# Single changes to a minibinder for a TfoX N-terminal domain-containing protein

The target is a TfoX N-terminal domain-containing protein from Bacteroidota, possibly just one domain of it.

Target sequence: MAINQSQLDFIIDQLDGIGEFTHKRMFGGVGFFKDGIMFALLGNGIFNLRVDETNQEDFSAYGMKRFLATEEKKGLPYYEVPVDILEDKDQLTEWALKAFEVAVINKKK

Starting binder sequence: GEEEEEEKSELVREIKEKIKKIKEKLKEKGRYDEGEFWGRIHYLQGLVKYRIDEDLEELKRALKEVEAFEEEVDKLLQ

A model of the two together, with the target as the first chain:
Amino acid sequence: MAINQSQLDFIIDQLDGIGEFTHKRMFGGVGFFKDGIMFALLGNGIFNLRVDETNQEDFSAYGMKRFLATEEKKGLPYYEVPVDILEDKDQLTEWALKAFEVAVINKKK
Amino acid sequence: GEEEEEEKSELVREIKEKIKKIKEKLKEKGRYDEGEFWGRIHYLQGLVKYRIDEDLEELKRALKEVEAFEEEVDKLLQ
Repeated sequence: MAINQSQLDFIIDQLDGIGEFTHKRMFGGVGFFKDGIMFALLGNGIFNLRVDETNQEDFSAYGMKRFLATEEKKGLPYYEVPVDILEDKDQLTEWALKAFEVAVINKKK
Repeated sequence: GEEEEEEKSELVREIKEKIKKIKEKLKEKGRYDEGEFWGRIHYLQGLVKYRIDEDLEELKRALKEVEAFEEEVDKLLQ
């Protein structure tokens, strides 16, 4: 199993301010869902939030990278959450709820 | 070697076909737009797109997860 349970438990606890959500193991990682819509993922030991052009700069300003990006490929529309944000429940709640809004707007493509 | 590359190619083809079938089944039943299924398919499609040439063991794991997902979807749509 590639998932660190202590890391997962920490992330779940840090997200308690967003209200009800679920999580599900998905090939080597964990998907996080609110109202049935995926807004976050834990992949390769890295916690990521859903992005688009409205919130992506917040992440890149911290030097964070897009999940599965390579020099040749853009990767998935999820960015690594900076440790400073992840460890601050209030800020994480703000960023995660925005990611959920982004996910709602961009679903069905 | 050449045998390993052929096995990888076969796995890639099988994974892509299964993902396509799962997507089609969900669309036919009007369930593809549900965020859980959309998100899981999007994640799997990304893994295939960005990781396909990684290594044989990763492809085997991907196939197992796609097979488990296919089984889950079939059960749900009964």

Every structure and every shift in binding described here is computed, not measured.

## E36Q

What happens when Glu36, in a binder loop, becomes glutamine?

Prediction: Computed binding goes down. Glutamine keeps the size of glutamate but drops its negative charge. Neither this candidate nor the starting design settles into a reliable position on the target, so no contact explains the loss. The starting design remains the reference, the best so far and the basis for the next candidate.

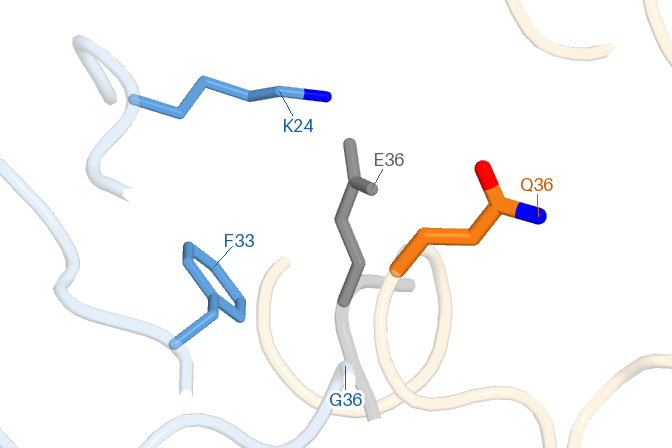
E36Q near the target's Lys24, Phe33 and Gly36, with the old side chain in gray, the new one in orange and target residues in blue. Dashes in these pictures mark polar contacts in a single prediction; only those that persist from model to model count as bonds in the text.

## G35S

How does the binder take to serine in place of the neighboring Gly35?

Prediction: Predicted affinity stays about the same. Serine adds a small polar side chain and restricts the loop's backbone, but the binder's placement is still uncertain. Glycine stays.

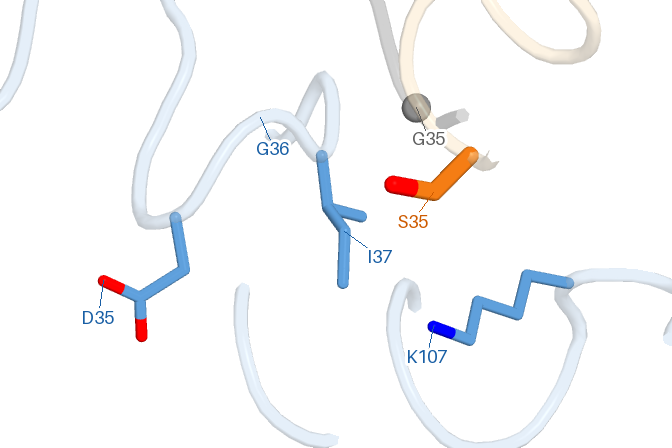
G35S beside the target's Asp35, Gly36, Ile37 and Lys107.

## H42T

What does threonine do at His42, in the binder's second helix?

Prediction: There is no clear predicted gain or loss. A ring gives way to a short, branched side chain, and again neither version docks convincingly enough for contacts to be read. The reference keeps histidine.

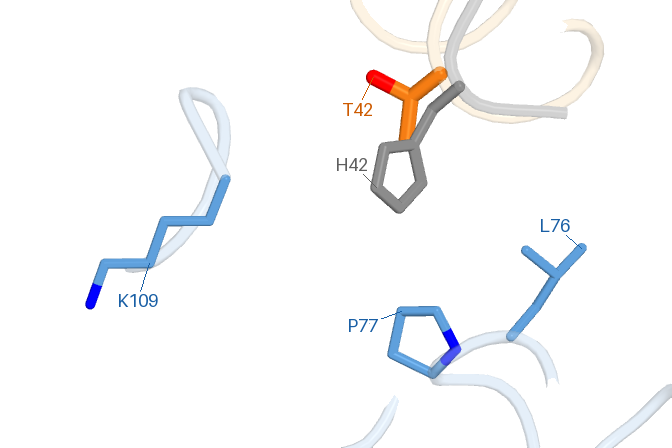
H42T with the target's Leu76, Pro77 and Lys109.

## W38N

What if Trp38, early in the same helix, becomes asparagine?

Prediction: Predicted affinity rises. The binder now has a well-defined position, with Asn38 resting against the target's Lys107 and hydrogen bonding to the backbone of Lys108.

These lysines form the target's C-terminal tail. A small amide probably suits that polar stretch better than a bulky indole, since it can approach the main chain and pair with it. W38N is carried forward into the new reference.

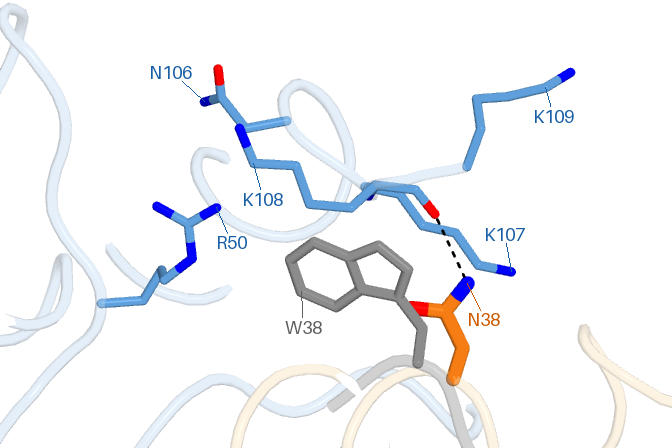
W38N among the target's Arg50, Asn106, Lys107, Lys108 and Lys109.

## E36L

Back in the binder's loop, how does leucine fare at position 36?

Prediction: Computed binding goes down sharply. In the reference, Glu36 hydrogen bonds to the target's Thr22 and lies against Phe33. With leucine, the binder's placement becomes uncertain again.

Leucine could cover an aromatic ring, but its side chain cannot form the hydrogen bond. Glutamine, which can, also did worse in the starting design, so the negative charge itself may matter. Glu36 stays.

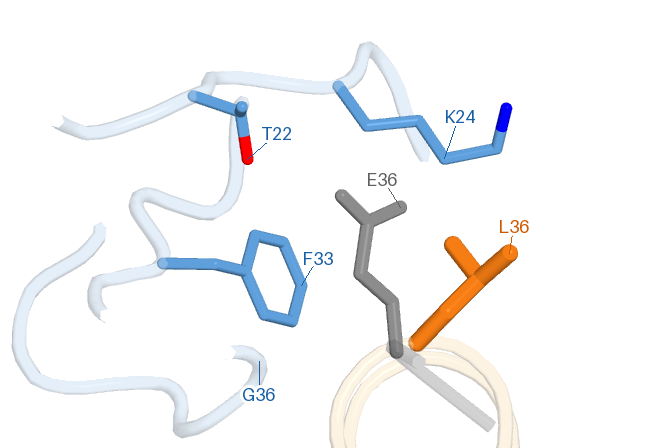
E36L laid onto the reference's pose, near the target's Thr22, Lys24, Phe33 and Gly36.

## K23R

Does it matter whether position 23, in the binder's first helix, is lysine or arginine?

Prediction: Predicted affinity holds roughly level. Lys23 only grazes the target's Lys109, whereas arginine hydrogen bonds to that residue's backbone. A bond to the very end of a chain, which is often mobile, may be worth little. The change is set aside.

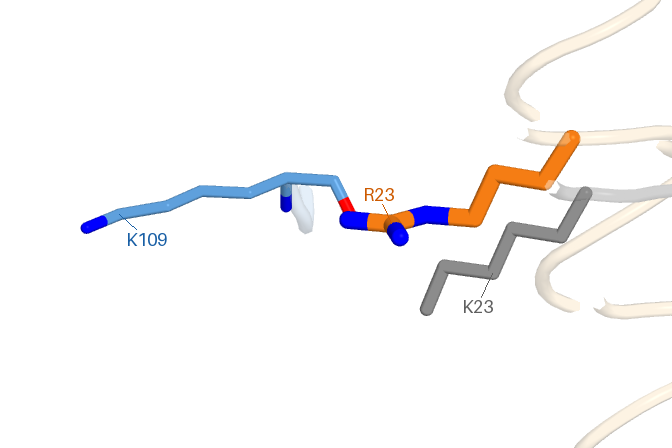
K23R next to the target's Lys109.

## L44N

What follows from putting asparagine at Leu44, midway along the binder's second helix?

Prediction: The result is a large predicted loss. Leu44 presses against Phe27, which sits in a target loop, and the asparagine candidate has no dependable docked position.

An aromatic ring is well served by a hydrocarbon neighbor. Asparagine is shorter, polar and less suited to a helix, so it probably weakens both the contact and its support. Leucine is retained.

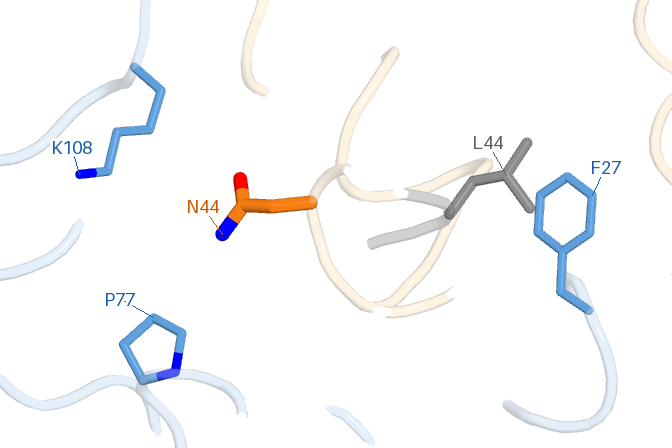
L44N placed on the reference's pose, with the target's Phe27, Pro77 and Lys108.

## E58Y

How does tyrosine do in place of Glu58, in the binder's third helix?

Prediction: Predicted affinity falls. Glu58 just brushes the target's Met1, and with tyrosine the model no longer places the binder reliably. So light a contact does not readily explain this, though an acid may suit the positively charged start of a chain better than a large ring does. Glutamate remains.

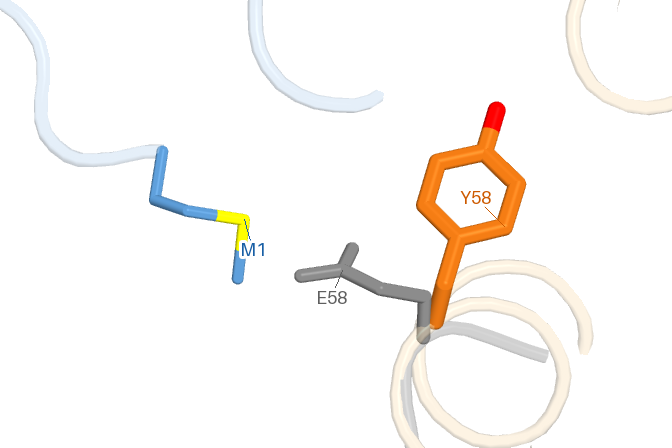
E58Y overlaid on the reference's pose, beside the target's Met1.

## G46H

What happens if Gly46, in the binder's second helix, becomes histidine?

Prediction: Computed binding goes down. Gly46 makes only glancing contact with the target's Leu76, and histidine leaves the binding position unresolved. Glycine may let the helix pass close to this target loop, where a ring would crowd it. The reference is unchanged.

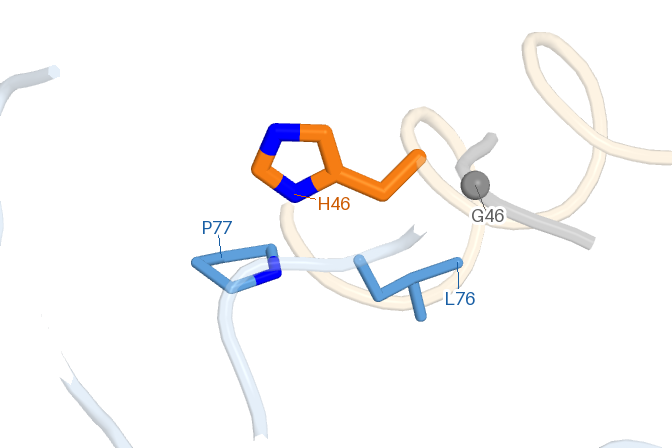
G46H near the target's Leu76 and Pro77.

## R61T

What is the effect of threonine at Arg61, in the binder's third helix?

Prediction: Computed binding hardly moves. Arg61 skims the target's Met1, while the shorter threonine has no consistent contact with the target. The position appears to contribute little to the interface, and arginine is left in place.

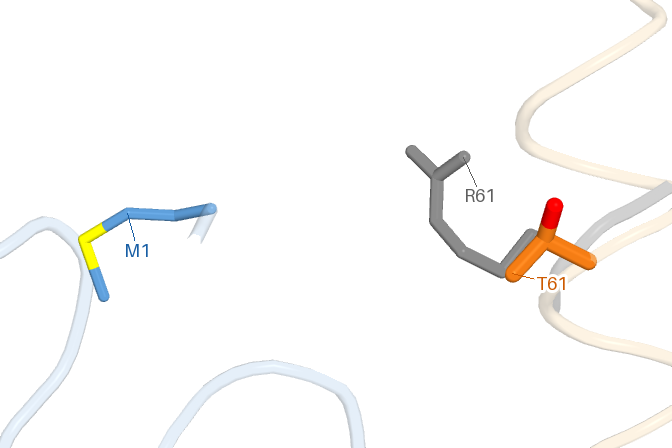
R61T with the target's Met1.

## L47V

What if Leu47, in the binder's second helix, is trimmed to valine?

Prediction: This is a predicted gain. Both side chains sit against the target's Phe27, but with valine here, the binder's Val48 and Val66 reach the ring as well.

The smaller residue may let Phe27 settle further in between the second and third helices while keeping its surroundings hydrophobic. A change can thus help through the contacts it allows its neighbors to make. L47V joins W38N in the reference.

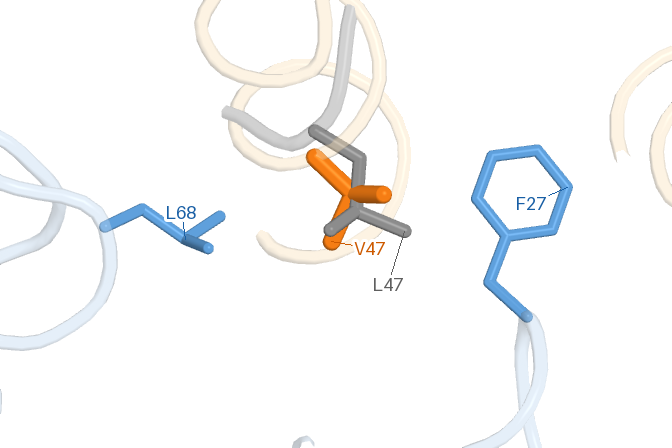
L47V beside the target's Phe27 and Leu68.

## Y32K

How does lysine fare in place of Tyr32, in the binder's loop?

Prediction: Predicted affinity falls steeply. Tyr32 lies along the target's Lys109, whereas Lys32 finds no lasting partner. The binder's Asp33 also loses its salt bridge to Lys107, and Asn38 loses its hold on Lys107 and Lys108.

A new hydrogen bond from the binder's Tyr43 to the backbone of Phe27 does not compensate. The flat tyrosine ring seems to steady the target's tail for the residues around it, and it stays.

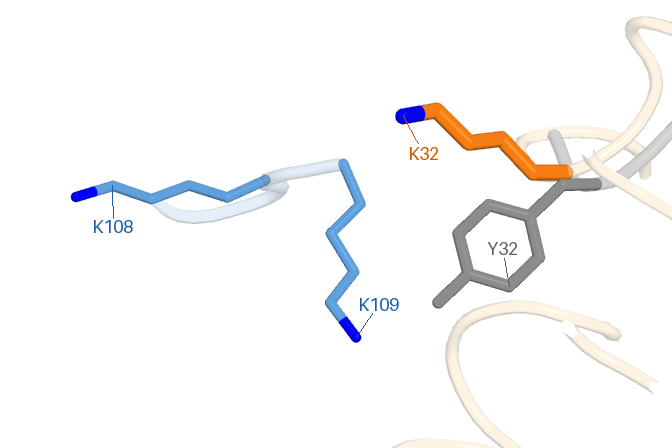
Y32K near the target's Lys108 and Lys109.

## R40K

Can lysine stand in for Arg40, in the binder's second helix?

Prediction: Computed binding goes down. Arg40 spans Lys24, Met26 and Phe33 on the target's strands, despite sharing Lys24's positive charge. Lysine keeps only Met26.

Elsewhere, the binder's Glu36 gains a salt bridge to Lys24, but Asp33 loses its bridge to Lys107 and His42 parts from Lys108. Charge alone is evidently not enough, and arginine's reach and flat, hydrogen-bonding tip may be what counts. Arg40 is kept.

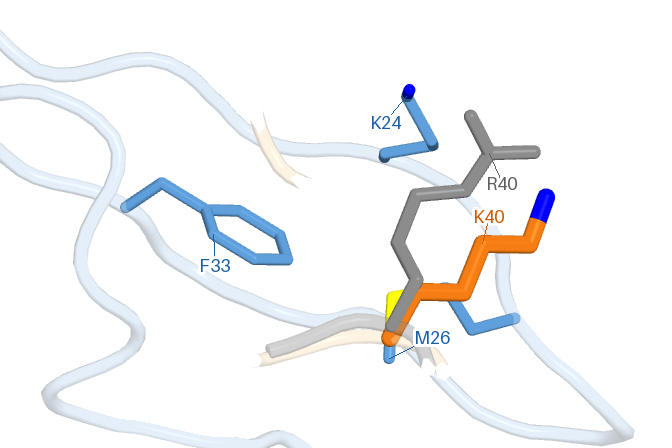
R40K with the target's Lys24, Met26 and Phe33.

## I15M

What does methionine do at Ile15, in the binder's first helix?

Prediction: Predicted affinity is essentially unchanged. Both residues are hydrophobic, and both only just reach the target's Phe27. Methionine's extra length and flexibility bring no closer contact, so isoleucine remains.

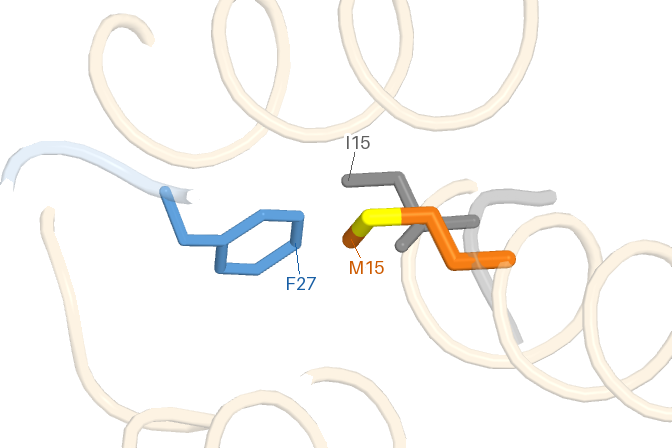
I15M near the target's Phe27.

## A62E

What happens when Ala62, in the binder's third helix, becomes glutamate?

Prediction: Predicted affinity rises substantially. Like alanine, Glu62 sits against the target's Phe27. The binder's Ile15 now meets that ring properly, and Glu65 gains contact with Met26. In exchange, the binder's Tyr43 and Val48 leave Phe27, and its Arg51 loses a hydrogen bond to the target's Asn44.

Glutamate's carbon stem can line a hydrophobic site while its charged tip reaches water, which may reseat the target loop. The contacts do not fully explain so large a gain. A62E is carried forward alongside W38N and L47V.

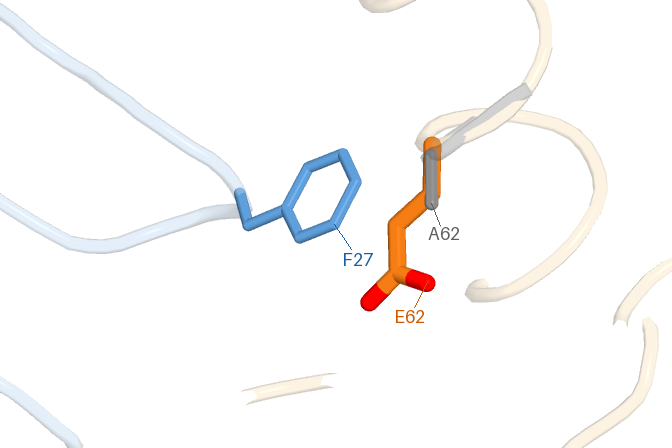
A62E beside the target's Phe27.

## K49R

How does arginine compare with Lys49, late in the binder's second helix?

Prediction: Computed binding stays about where it was. Lys49 uses its backbone to hydrogen bond with the target's Lys73, while the arginine version makes only faint contact there. That bond appears dispensable, but arginine offers no advantage and is not adopted.

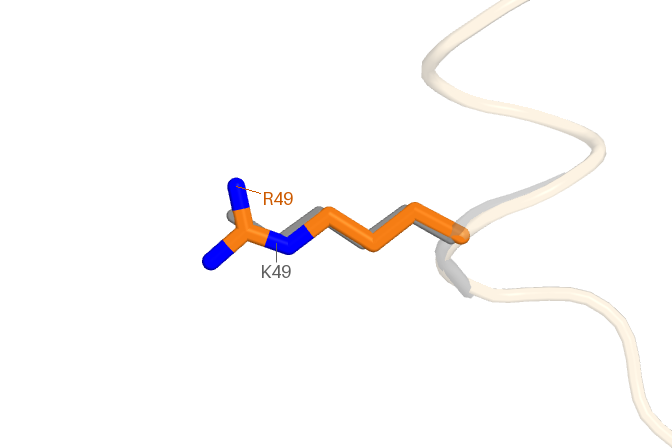
K49R, with no target residue close enough to be drawn.

## Y32D

What about aspartate at the binder's Tyr32?

Prediction: A large predicted loss follows. Asp32 forms no stable contact to replace tyrosine's with the target's Lys109. The binder's Asn38 shifts its hydrogen bond from the backbone of Lys108 to that of Lys107, and His42 lets go of Lys108. At the target's Phe27, Tyr43 gains contact and Ile15 loses it.

An acid might seem a natural partner for a lysine-rich tail. Yet both charges fare badly here, which suggests that the ring's broad surface is what matters. Tyr32 stays.

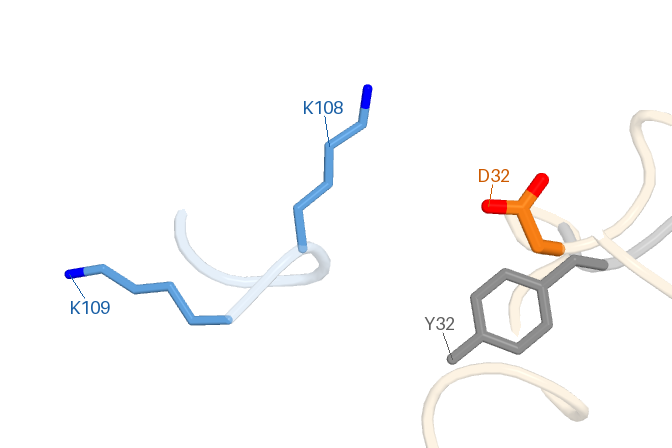
Y32D near the target's Lys108 and Lys109.

## R40F

How does phenylalanine do at the binder's Arg40?

Prediction: Computed binding drops a long way. Phe40 touches the same target residues as arginine, namely Lys24, Met26 and Phe33, and it removes the like-charge pairing with Lys24.

The contacts therefore do not explain the loss. Since lysine also falls short, the site may need arginine's combination of length, flatness and polarity. The reference keeps it.

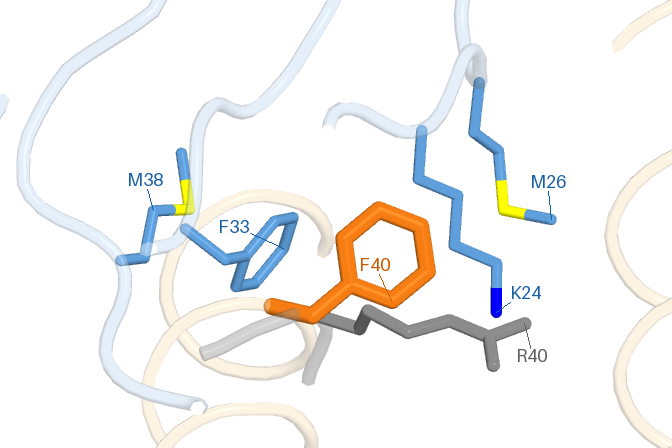
R40F among the target's Lys24, Met26, Phe33 and Met38.

## E65I

What if Glu65, in the binder's third helix, becomes isoleucine?

Prediction: Predicted affinity falls markedly. Both residues lie against the target's Met26 and Phe27, but only glutamate hydrogen bonds to Phe27's backbone.

Other contacts shift too. The binder's Tyr43 moves its backbone partner from Met26 to Phe27 and meets that ring, which Ile15 leaves. Glu36 trades its bond to the target's Thr22 for a main-chain bond with the target's Gly36. Glu65 probably pins the Phe27 loop in a way that hydrocarbon cannot, and it is retained.

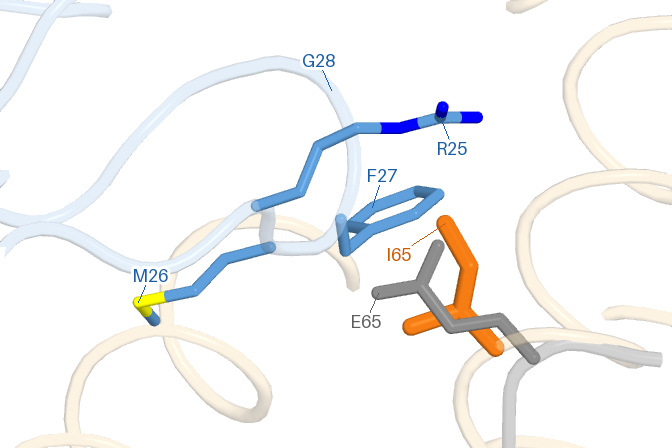
E65I with the target's Arg25, Met26, Phe27 and Gly28.

## The resulting design

The best design overall combines W38N, L47V and A62E. Its predicted binding is far stronger than that of the starting design, and its interface is modelled with confidence.

Final binder sequence: GEEEEEEKSELVREIKEKIKKIKEKLKEKGRYDEGEFNGRIHYLQGVVKYRIDEDLEELKRELKEVEAFEEEVDKLLQ

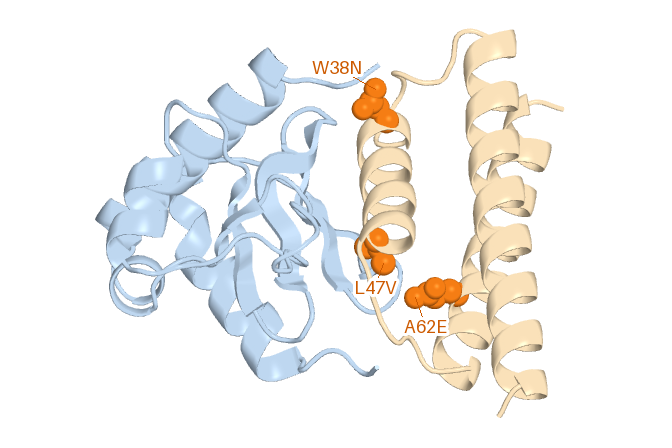
The whole final complex, with the target in pale blue, the binder in pale orange and the side chains that differ from the start as orange spheres.

## What this target wants from a binder

The predictions favor a mostly hydrophobic pocket around the target's Phe27, lined by the binder's Ile15, Ile19, Leu44, Val47 and Val66 and edged by Glu62 and Glu65. Position 44 favors a nonpolar side chain, 47 a compact one and 62 glutamate over alanine. Position 65 favors one that can bond to the loop's backbone.

Against the target's strands, the models prefer the binder's Arg40 across Lys24, Met26 and Phe33, and Glu36, which in the final design bonds to Thr22 and forms a salt bridge with Lys24. At the lysine tail, they favor a tyrosine ring at binder position 32 and a small amide at 38, with Asp33 and His42 alongside.

The binder's Tyr43 also covers the target's Met26, Met38 and Leu41, and Tyr50 covers Leu68, Lys73, Gly75 and Leu76, though neither tyrosine was varied.

The predictions argue against a charged replacement for Tyr32, asparagine at 44, bulky rings at 46 or 58, and swapping Arg40 even for lysine. They also disfavor hydrophobic replacements at 36, 40 and 65, where polar side chains do better even beside the target's aromatic rings.